Side-chain changes in a minibinder for tRNA(adenine(34)) deaminase

The target was tRNA(adenine(34)) deaminase.

Target sequence: MTAAFAQASAAGQRGEVPVGAALMDAQGNLLAANGNRVIEQDNPLAHAEMLVLEAACQKYGSAFLRHTALAVTLEPCPLCAAAIGAFKIQALSFAAYDQKGGAVEHGPRLFSLNLPYPPLEIFGGIRERESTQMLKNFFERLRERQPSVRS

Starting binder sequence: MSAEERLKEVLSGGWGLPERELKRFFRAVLEREDDLAALFALQREGYRMYSELRRRARENGGDDEEWDALDNLIDAMEEAFDERFAEIRRREAA

Co-folded model of the target and the binder:
């Protein structure tokens, strides 16, 4: 989770929504990490999870990703939750819940459906208090600067 | 007593303790774990136990004090694991 939080902080410093992701092997070694880049890339799909998964797949191949764990500072959206399932990630941990945009414990609750995904362990609320405060601080700063675009 | 059993004792018995005290107990559990893969597996077991505590609190309508205690548990646990991972990685780099 620490590498994911570092990327979330870096994303906030860039003016992005402060969300970070990190992918780890079975020994806990860091394989890839990134933060949200929706504004930087002018791409609403450039979420931290998508950037990490695509980069890791390109470098290591999809078969290797089946033995990895993904950490994310915010509950994955429907797009990223589906990608996690498609890459057959072994475990997902996330920090803050997203009542409006999340797809794991909220919205479609993608992994509670009878879909042909292998077993996935899901851990929500891991350092939730820290992630929630980071997001709150970011959006408070935007309101003070006359908010423009939501990411 | 295994590291897993000791971890379970801290998570089940640590309710209401301040985060600093909880971290001290988690550090004591982790100080004998020298293998990164074993440490990572132990952290995942900690996540399974924390998820169960959180599920019970949600179903039983836990109050603000219970949710604060859960936050103290997971925050202390994560900090202790991060420190132990860093210690092992520094030794392997030397």
């Amino acid at each position: 989770m620490t590498a994911a939080f570092a990327q979330a902080s870096a994303a906030g410093q860039r003016g992005e929504v402060p969300v970070g992701a990190a992918l780890m092997d079975a020994q806990g070694n860091l394989l890839a990490a990134n933060g949200n880049r929706v504004i930087e890339q002018d791409n609403p799909l450039a979420h931290a999870e998508m950037l990490v998964l695509e980069a890791a797949c390109q470098k290591y191949g999809s078969a290797f990703l089946r033995h990895t764990a993904l950490a994310v500072t915010l509950e994955p959206c429907p797009l990223c939750a589906a990608a996690i399932g498609a890459f057959k990630i072994q475990a997902l941990s996330f920090a803050a819940y997203d009542q409006k945009g999340g797809a794991v414990e909220h919205g479609p609750r993608l992994f509670s459906l009878n879909l042909p995904y292998p077993p996935l362990e899901i851990f929500g609320g891991i350092r939730e208090r820290e992630s929630t405060q980071m997001l709150k601080n970011f959006f408070e700063r935007l309101r003070e600067r006359q908010p423009s675009v939501r990411s | 007593m295994s590291a897993e059993e000791r971890l379970k004792e801290v998570l089940s018995g640590g309710w209401g303790l301040p985060e600093r005290e909880l971290k001290r107990f988690f550090r004591a559990v982790l100080e004998r774990e020298d293998d990164l893969a074993a440490l990572f597996a132990l952290q995942r077991e900690g996540y399974r136990m924390y998820s169960e505590l959180r599920r019970r609190a949600r179903e039983n309508g836990g109050d603000d004090e219970e949710w604060d205690a859960l936050d103290n548990l997971i925050d202390a646990m994560e900090e202790a694991f991060d420190e132990r991972f860093a210690e092992i990685r520094r030794r392997e780099a030397a």

Every structure and binding effect described here was computed, not measured.

When A37->N + R58->S was applied to the starting binder, the first baseline, predicted binding weakened. N37 rested against the target's Q27 as alanine had, while S58 gave up arginine's faint contact with the target's Y97. Farther away, the binder's E19, N72 and D75 lost their bonds to the target's R129, although its D71 gained one. That rearrangement may have mattered more than either local difference.

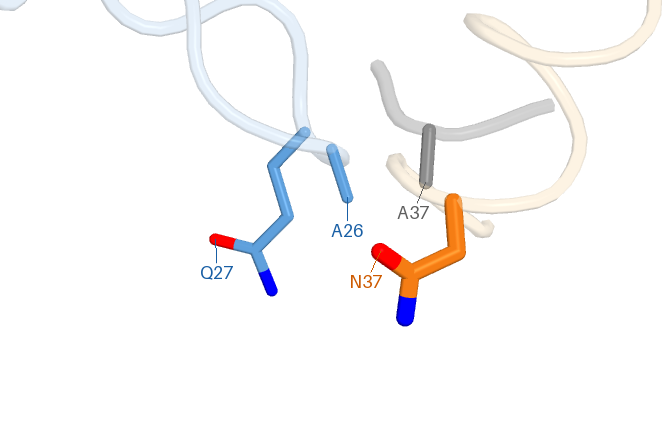
A37->N beside the target's A26 and Q27, with the old side chain gray, the new one orange and target residues blue. The close-ups each come from a single predicted structure, whose polar contacts are dashed; a bond that most other predictions lack is treated as absent in the text.

The D82->S + R89->A mutant showed a large loss of predicted affinity. In helix 4 of the binder, D82 had hydrogen-bonded to the target's T2 and formed a salt bridge with its R127, while R89 had bonded to the target backbone at G28. The mutant could not be placed reliably on the target at all. Serine and alanine are short and uncharged, so one or both changes probably removed a polar anchor.

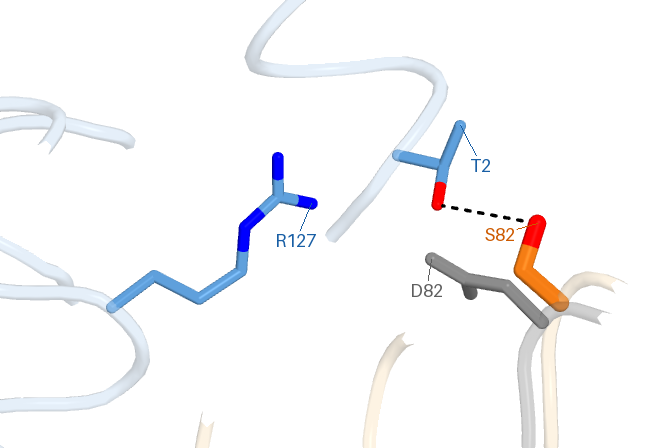
D82->S with the target's T2 and R127.

D71->A + F85->Q was evaluated next, and the prediction was favorable. The binder's D71 had lain against the target's R129 but also near its E128, a like charge. A71 stayed against R129 and hydrogen-bonded to it through the backbone. Position 85 made no lasting target contact with either side chain. Relief of repulsion was one possible reason, though the two changes were not tested apart. This mutant became the baseline.

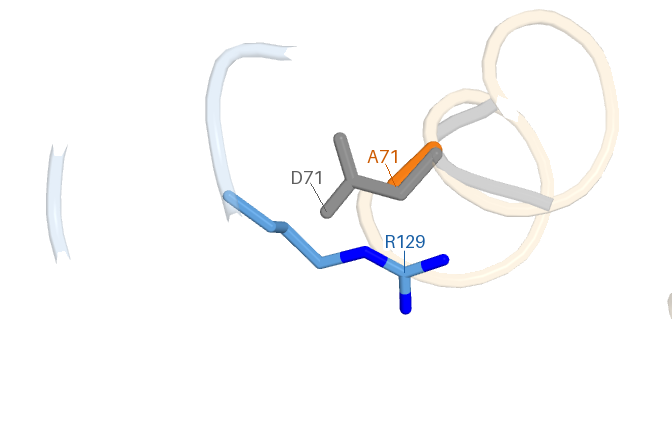
D71->A with the target's R129.

The S51->W + N72->Q mutant was expected to lose much of the baseline's affinity. In helix 3 of the binder, S51 had only grazed the target's I122 and F123, whereas tryptophan pressed against F123 and G124. Q72 lost asparagine's hydrogen bond to the target's R129, and the binder's R54 lost its salt bridge to the target's E128. The bulky ring may have crowded a closely fitting spot, but the lost bond at 72 could also have contributed.

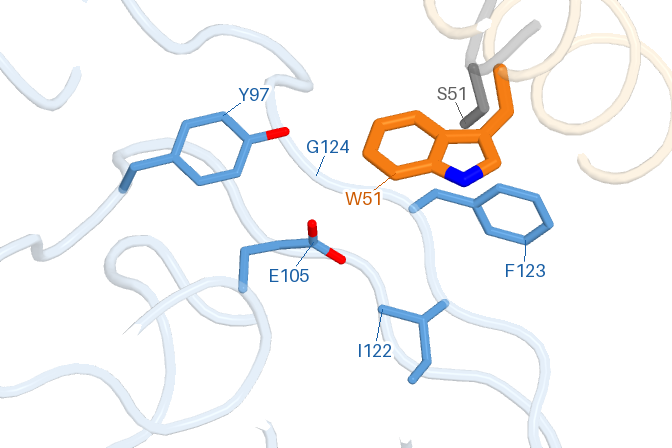
S51->W with the target's I122, F123 and G124.

With A37->N + R48->V, the modelled interaction weakened. N37 again kept its contact with the target's Q27. V48 still touched the target's F123 but could not reproduce arginine's salt bridge to E121. The binder's R44 took over that bridge and left F123. Valine may have been too short to serve this patch well, although A37->N had now appeared in two weaker mutants and could not be cleared.

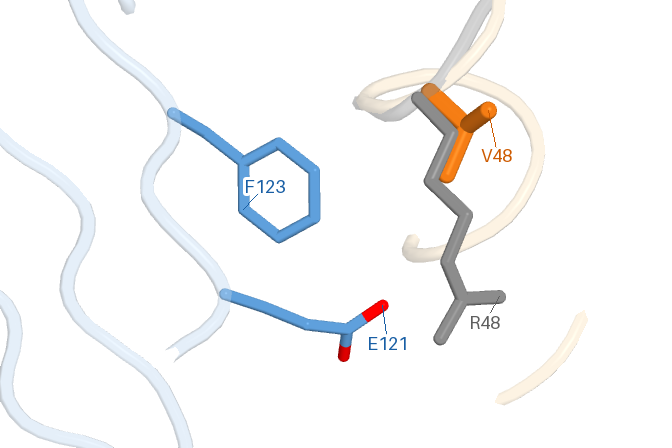
R48->V with the target's E121 and F123.

R54->V + E78->Q gave a large drop in predicted affinity. The binder's R54 had lain against the target's Y97, hydrogen-bonded to it and paired with the target's E128, all of which valine reduced to glancing contact. The binder's E78 had rested on the target's I126 and R127, but Q78 merely brushed M1 and T2. Several bonds to the target's R129 also disappeared. Both helices seemed to have lost a hold, which new packing elsewhere did not offset.

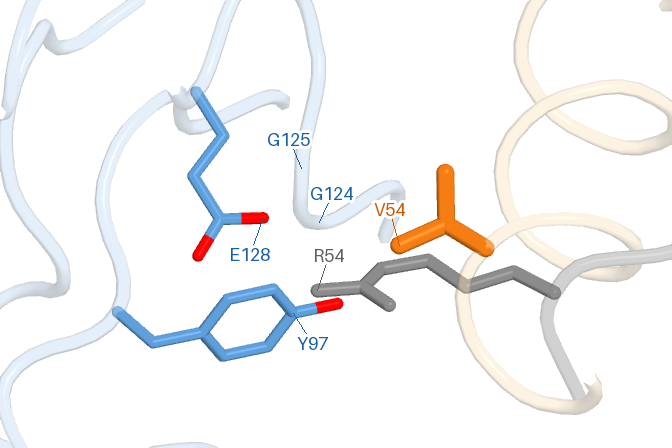
R54->V with the target's Y97, G125 and E128.

For R54->I + D82->E, the computed verdict was unfavorable. I54 kept contact with the target's Y97 but had no polar group to offer it or E128. The longer E82 still hydrogen-bonded to the target's T2, yet lost the salt bridge to its R127. The binder's E19 and R48 lost salt bridges too. As with valine, a purely hydrocarbon side chain appeared a poor match for the partly polar site facing position 54.

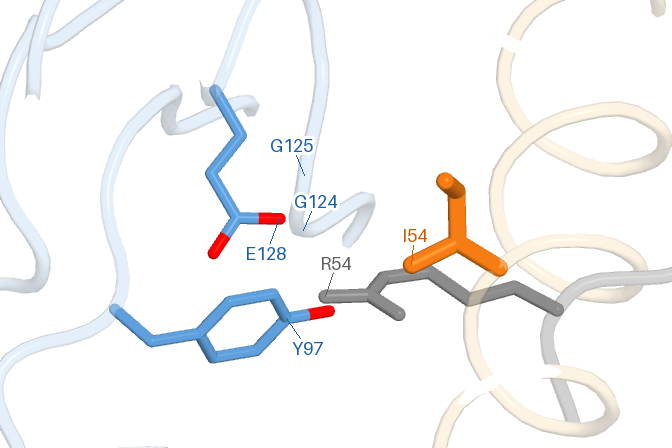
R54->I with the target's Y97 and E128.

The R44->H + E78->L mutant was predicted to bind far more weakly than the baseline. The binder's R44 had lain against the target's F123, while histidine only skimmed A69, A91 and F123. L78 preserved the contacts with the target's I126 and R127, and the binder's E19 lost its bridge to R129. Poorer packing at 44 or the removal of an acid beside R127 might have been responsible, but the contacts did not fully explain so large a loss.

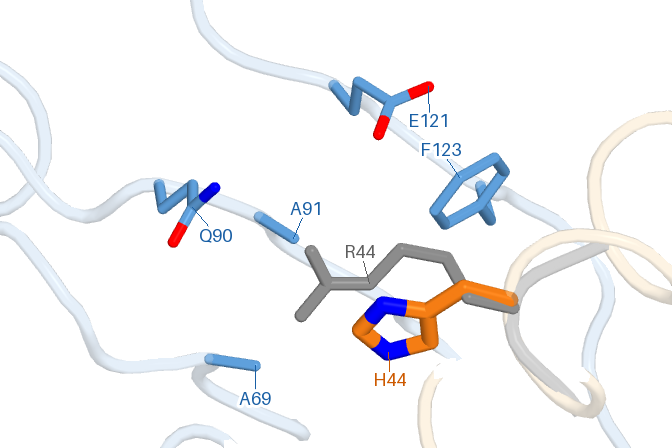
R44->H with the target's A69, A91 and F123.

When R54->H + I74->V was introduced, predicted binding strengthened. H54 lay against the target's Y97, G125 and E128 and hydrogen-bonded to E128. The smaller V74 touched the target's R127 in place of I126. Elsewhere, the binder's F40 extended to the target's D25 and A69, and its R44 paired with E121, while its A71 loosened from R129. Unlike valine or isoleucine, histidine combines a flat ring with hydrogen bonding, which plausibly suited this site, though V74 may have shared the credit. Both changes joined the baseline.

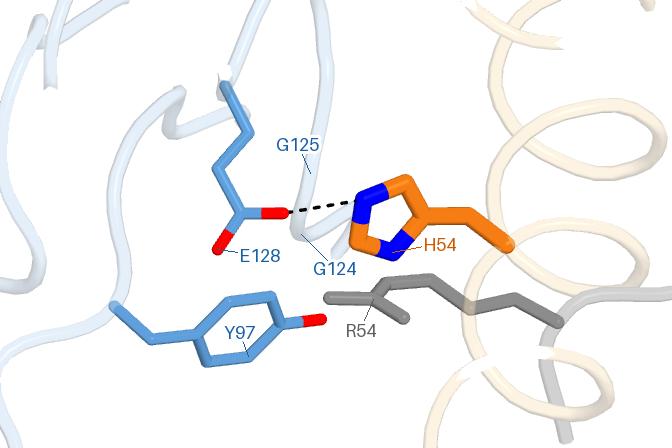
R54->H with the target's Y97, G125 and E128.

The R44->Y + R89->T mutant suffered a steep fall in computed affinity. Y44 traded the salt bridge with the target's E121 for packing against A69, A91 and F123. The binder's R89 had been hydrogen-bonding to the target backbone at Q27 and G28 and to N29, and the short threonine reached none of them. Both mutants lacking R89 had now fared very poorly, suggesting that its long reach to this loop mattered, though neither isolated it.

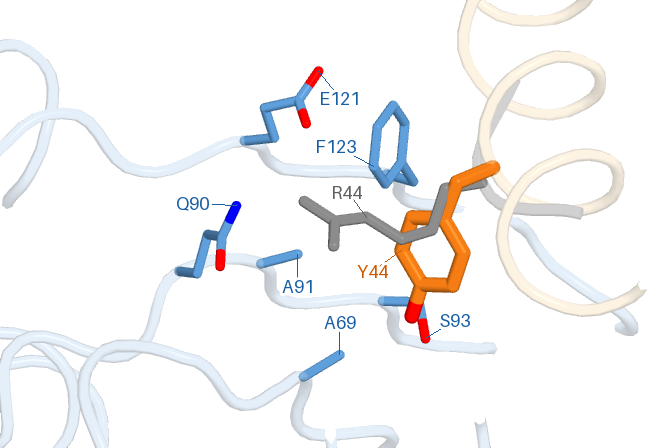
R44->Y with the target's A69, A91, E121 and F123.

F40->Q + W67->M was assessed, and the predicted effect was unfavorable. The binder's F40 had spread across the target's M24 through G28 and reached A69. Glutamine kept only A26, Q27 and G28. At binder position 67, tryptophan and methionine alike made marginal contact around the target's R129. The smaller footprint at 40 was the visible difference, but losing the large ring at 67 could also have counted.

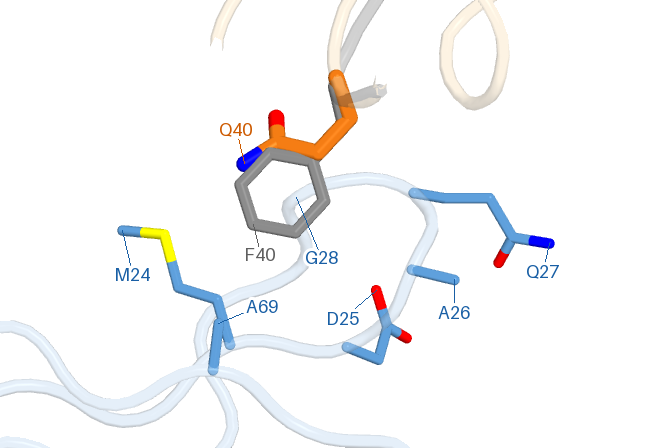
F40->Q with the target's M24 through G28 and A69.

The R44->L + A71->D mutant was predicted to gain affinity. L44 gave up the bridge to the target's E121 and settled against F123, a natural partner for an aliphatic side chain. A71 had by now been only just within reach of the target's R129, and the restored aspartate formed a salt bridge there. The binder's W67 also came against R129, and its Y47 bonded to the target backbone at M1. Aspartate at 71 was evidently no fixed liability, and its value probably depended on its surroundings. This mutant became the baseline, returning position 71 to its starting residue.

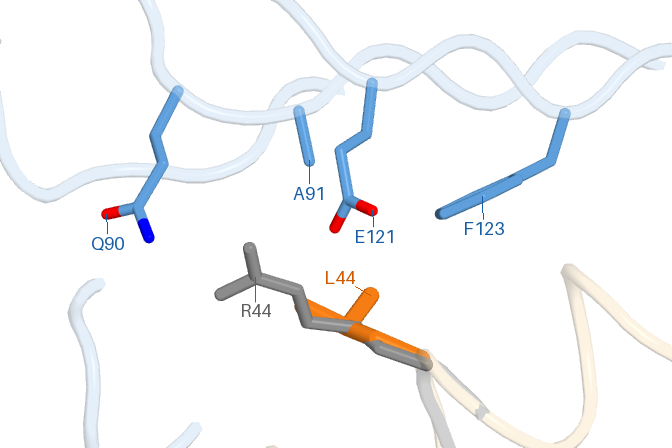
R44->L with the target's E121 and F123.

On applying F40->Q + F81->I, modelled binding weakened. Q40 again lost the ring's contacts with the target's M24 and A69. Binder position 81 had no persistent target contact before or after, so any effect there was presumably indirect, perhaps through the packing of the binder's own helices.

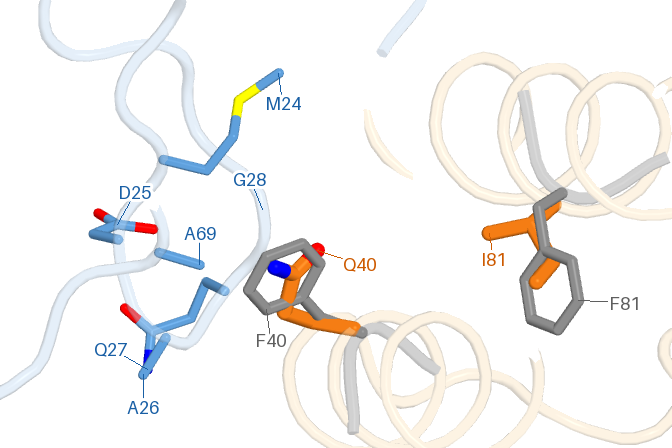
F40->Q + F81->I with the target's M24, A26, Q27, G28 and A69.

R48->K + G62->A left predicted affinity about level with the baseline. By this stage the binder's R48 was simply lying against the target's F123, and lysine, also long and positively charged, did the same. Position 62, in a binder loop, made no lasting contact either way. The baseline was kept.

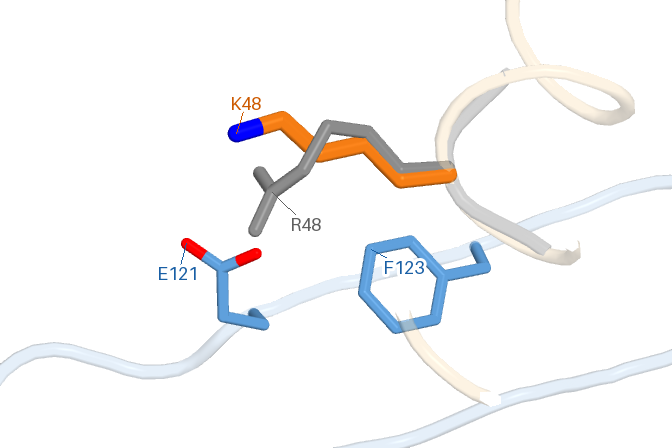
R48->K with the target's E121 and F123.

For F40->Q + R48->K, the computed call was neutral. K48 stayed on the target's F123, while Q40 touched only A26 and G28. The contacts did not explain why this shrunken footprint was tolerated. The result suggested that the changes at 67 and 81 had contributed to the earlier losses with Q40, or that lysine somehow compensated here. The baseline stood.

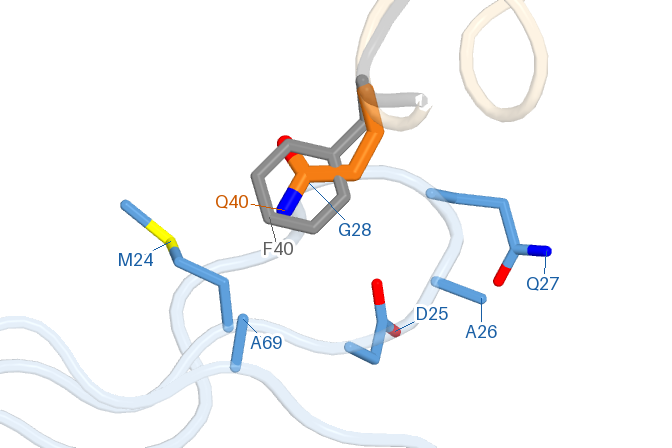
F40->Q with the target's M24, A26, Q27, G28 and A69.

The G14->F + R48->K mutant was expected to keep roughly the baseline's affinity. Neither glycine nor phenylalanine at binder loop position 14 engaged the target steadily, and K48 once more preserved the contact with the target's F123. Lysine thus looked like an even exchange for arginine, and neither change was carried forward.

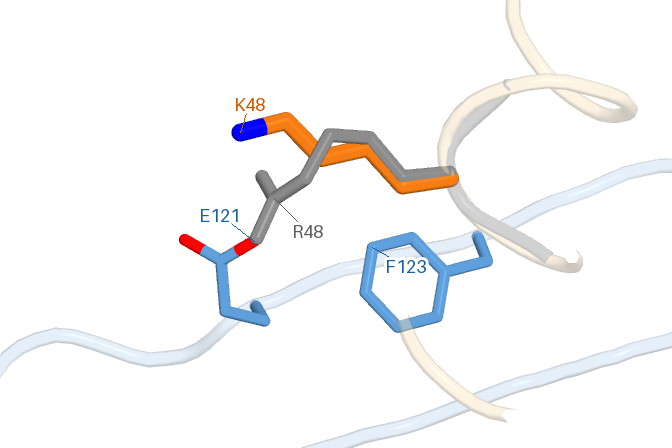
R48->K beside the target's E121 and F123.

The best design overall carried R44->L + R54->H + I74->V + F85->Q. It was predicted to bind far better than the starting binder, with a confidently modelled interface.

Final binder sequence: MSAEERLKEVLSGGWGLPERELKRFFRAVLEREDDLAALFALQLEGYRMYSELHRRARENGGDDEEWDALDNLVDAMEEAFDERQAEIRRREAA

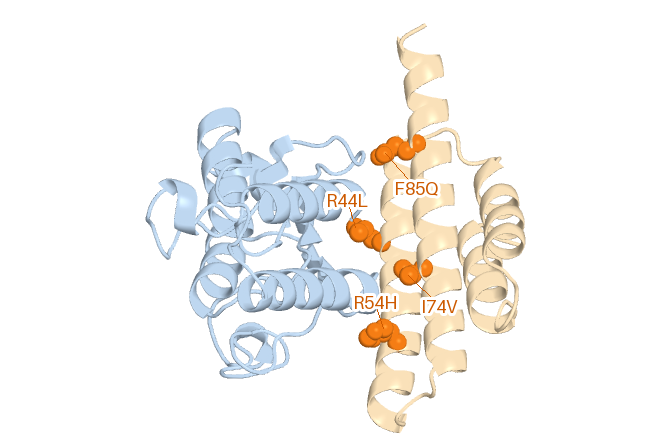
The whole final complex, with the target pale blue, the binder pale orange and side chains that differ from the start as orange spheres.

Taken together, the predictions favored a binder whose helix 3 covered the target's F123 and I126 with nonpolar surface. Binder residues L44, Y47, R48 and S51 surrounded F123, while Y47 and Y50 met I126. Leucine appeared to suit position 44, a long arginine or lysine 48, and a small serine 51, which bonded to the target backbone at G124. Position 54 seemed to need both packing and hydrogen bonding, supplied by histidine against the target's E128, with the binder's R58 contacting Y97 and E128 alongside. Phenylalanine at 40 gave broader coverage of the target's M24 to G28 region than glutamine, though it was not always needed.

On helix 4, the predictions favored acids facing the target's arginines, with D68 and D71 at R129, and E78 at R127 next to a compact V74. The binder's D82 bonded to the target's T2, and its Q85 and R89 supplied hydrogen bonds to the target's Q27 to N29 loop. Since changes always came in pairs, the cautions remained inferences. The predictions argued against shortening R89, replacing D82 or E78, putting tryptophan at 51, using valine or isoleucine at 54, and placing histidine or tyrosine at 44.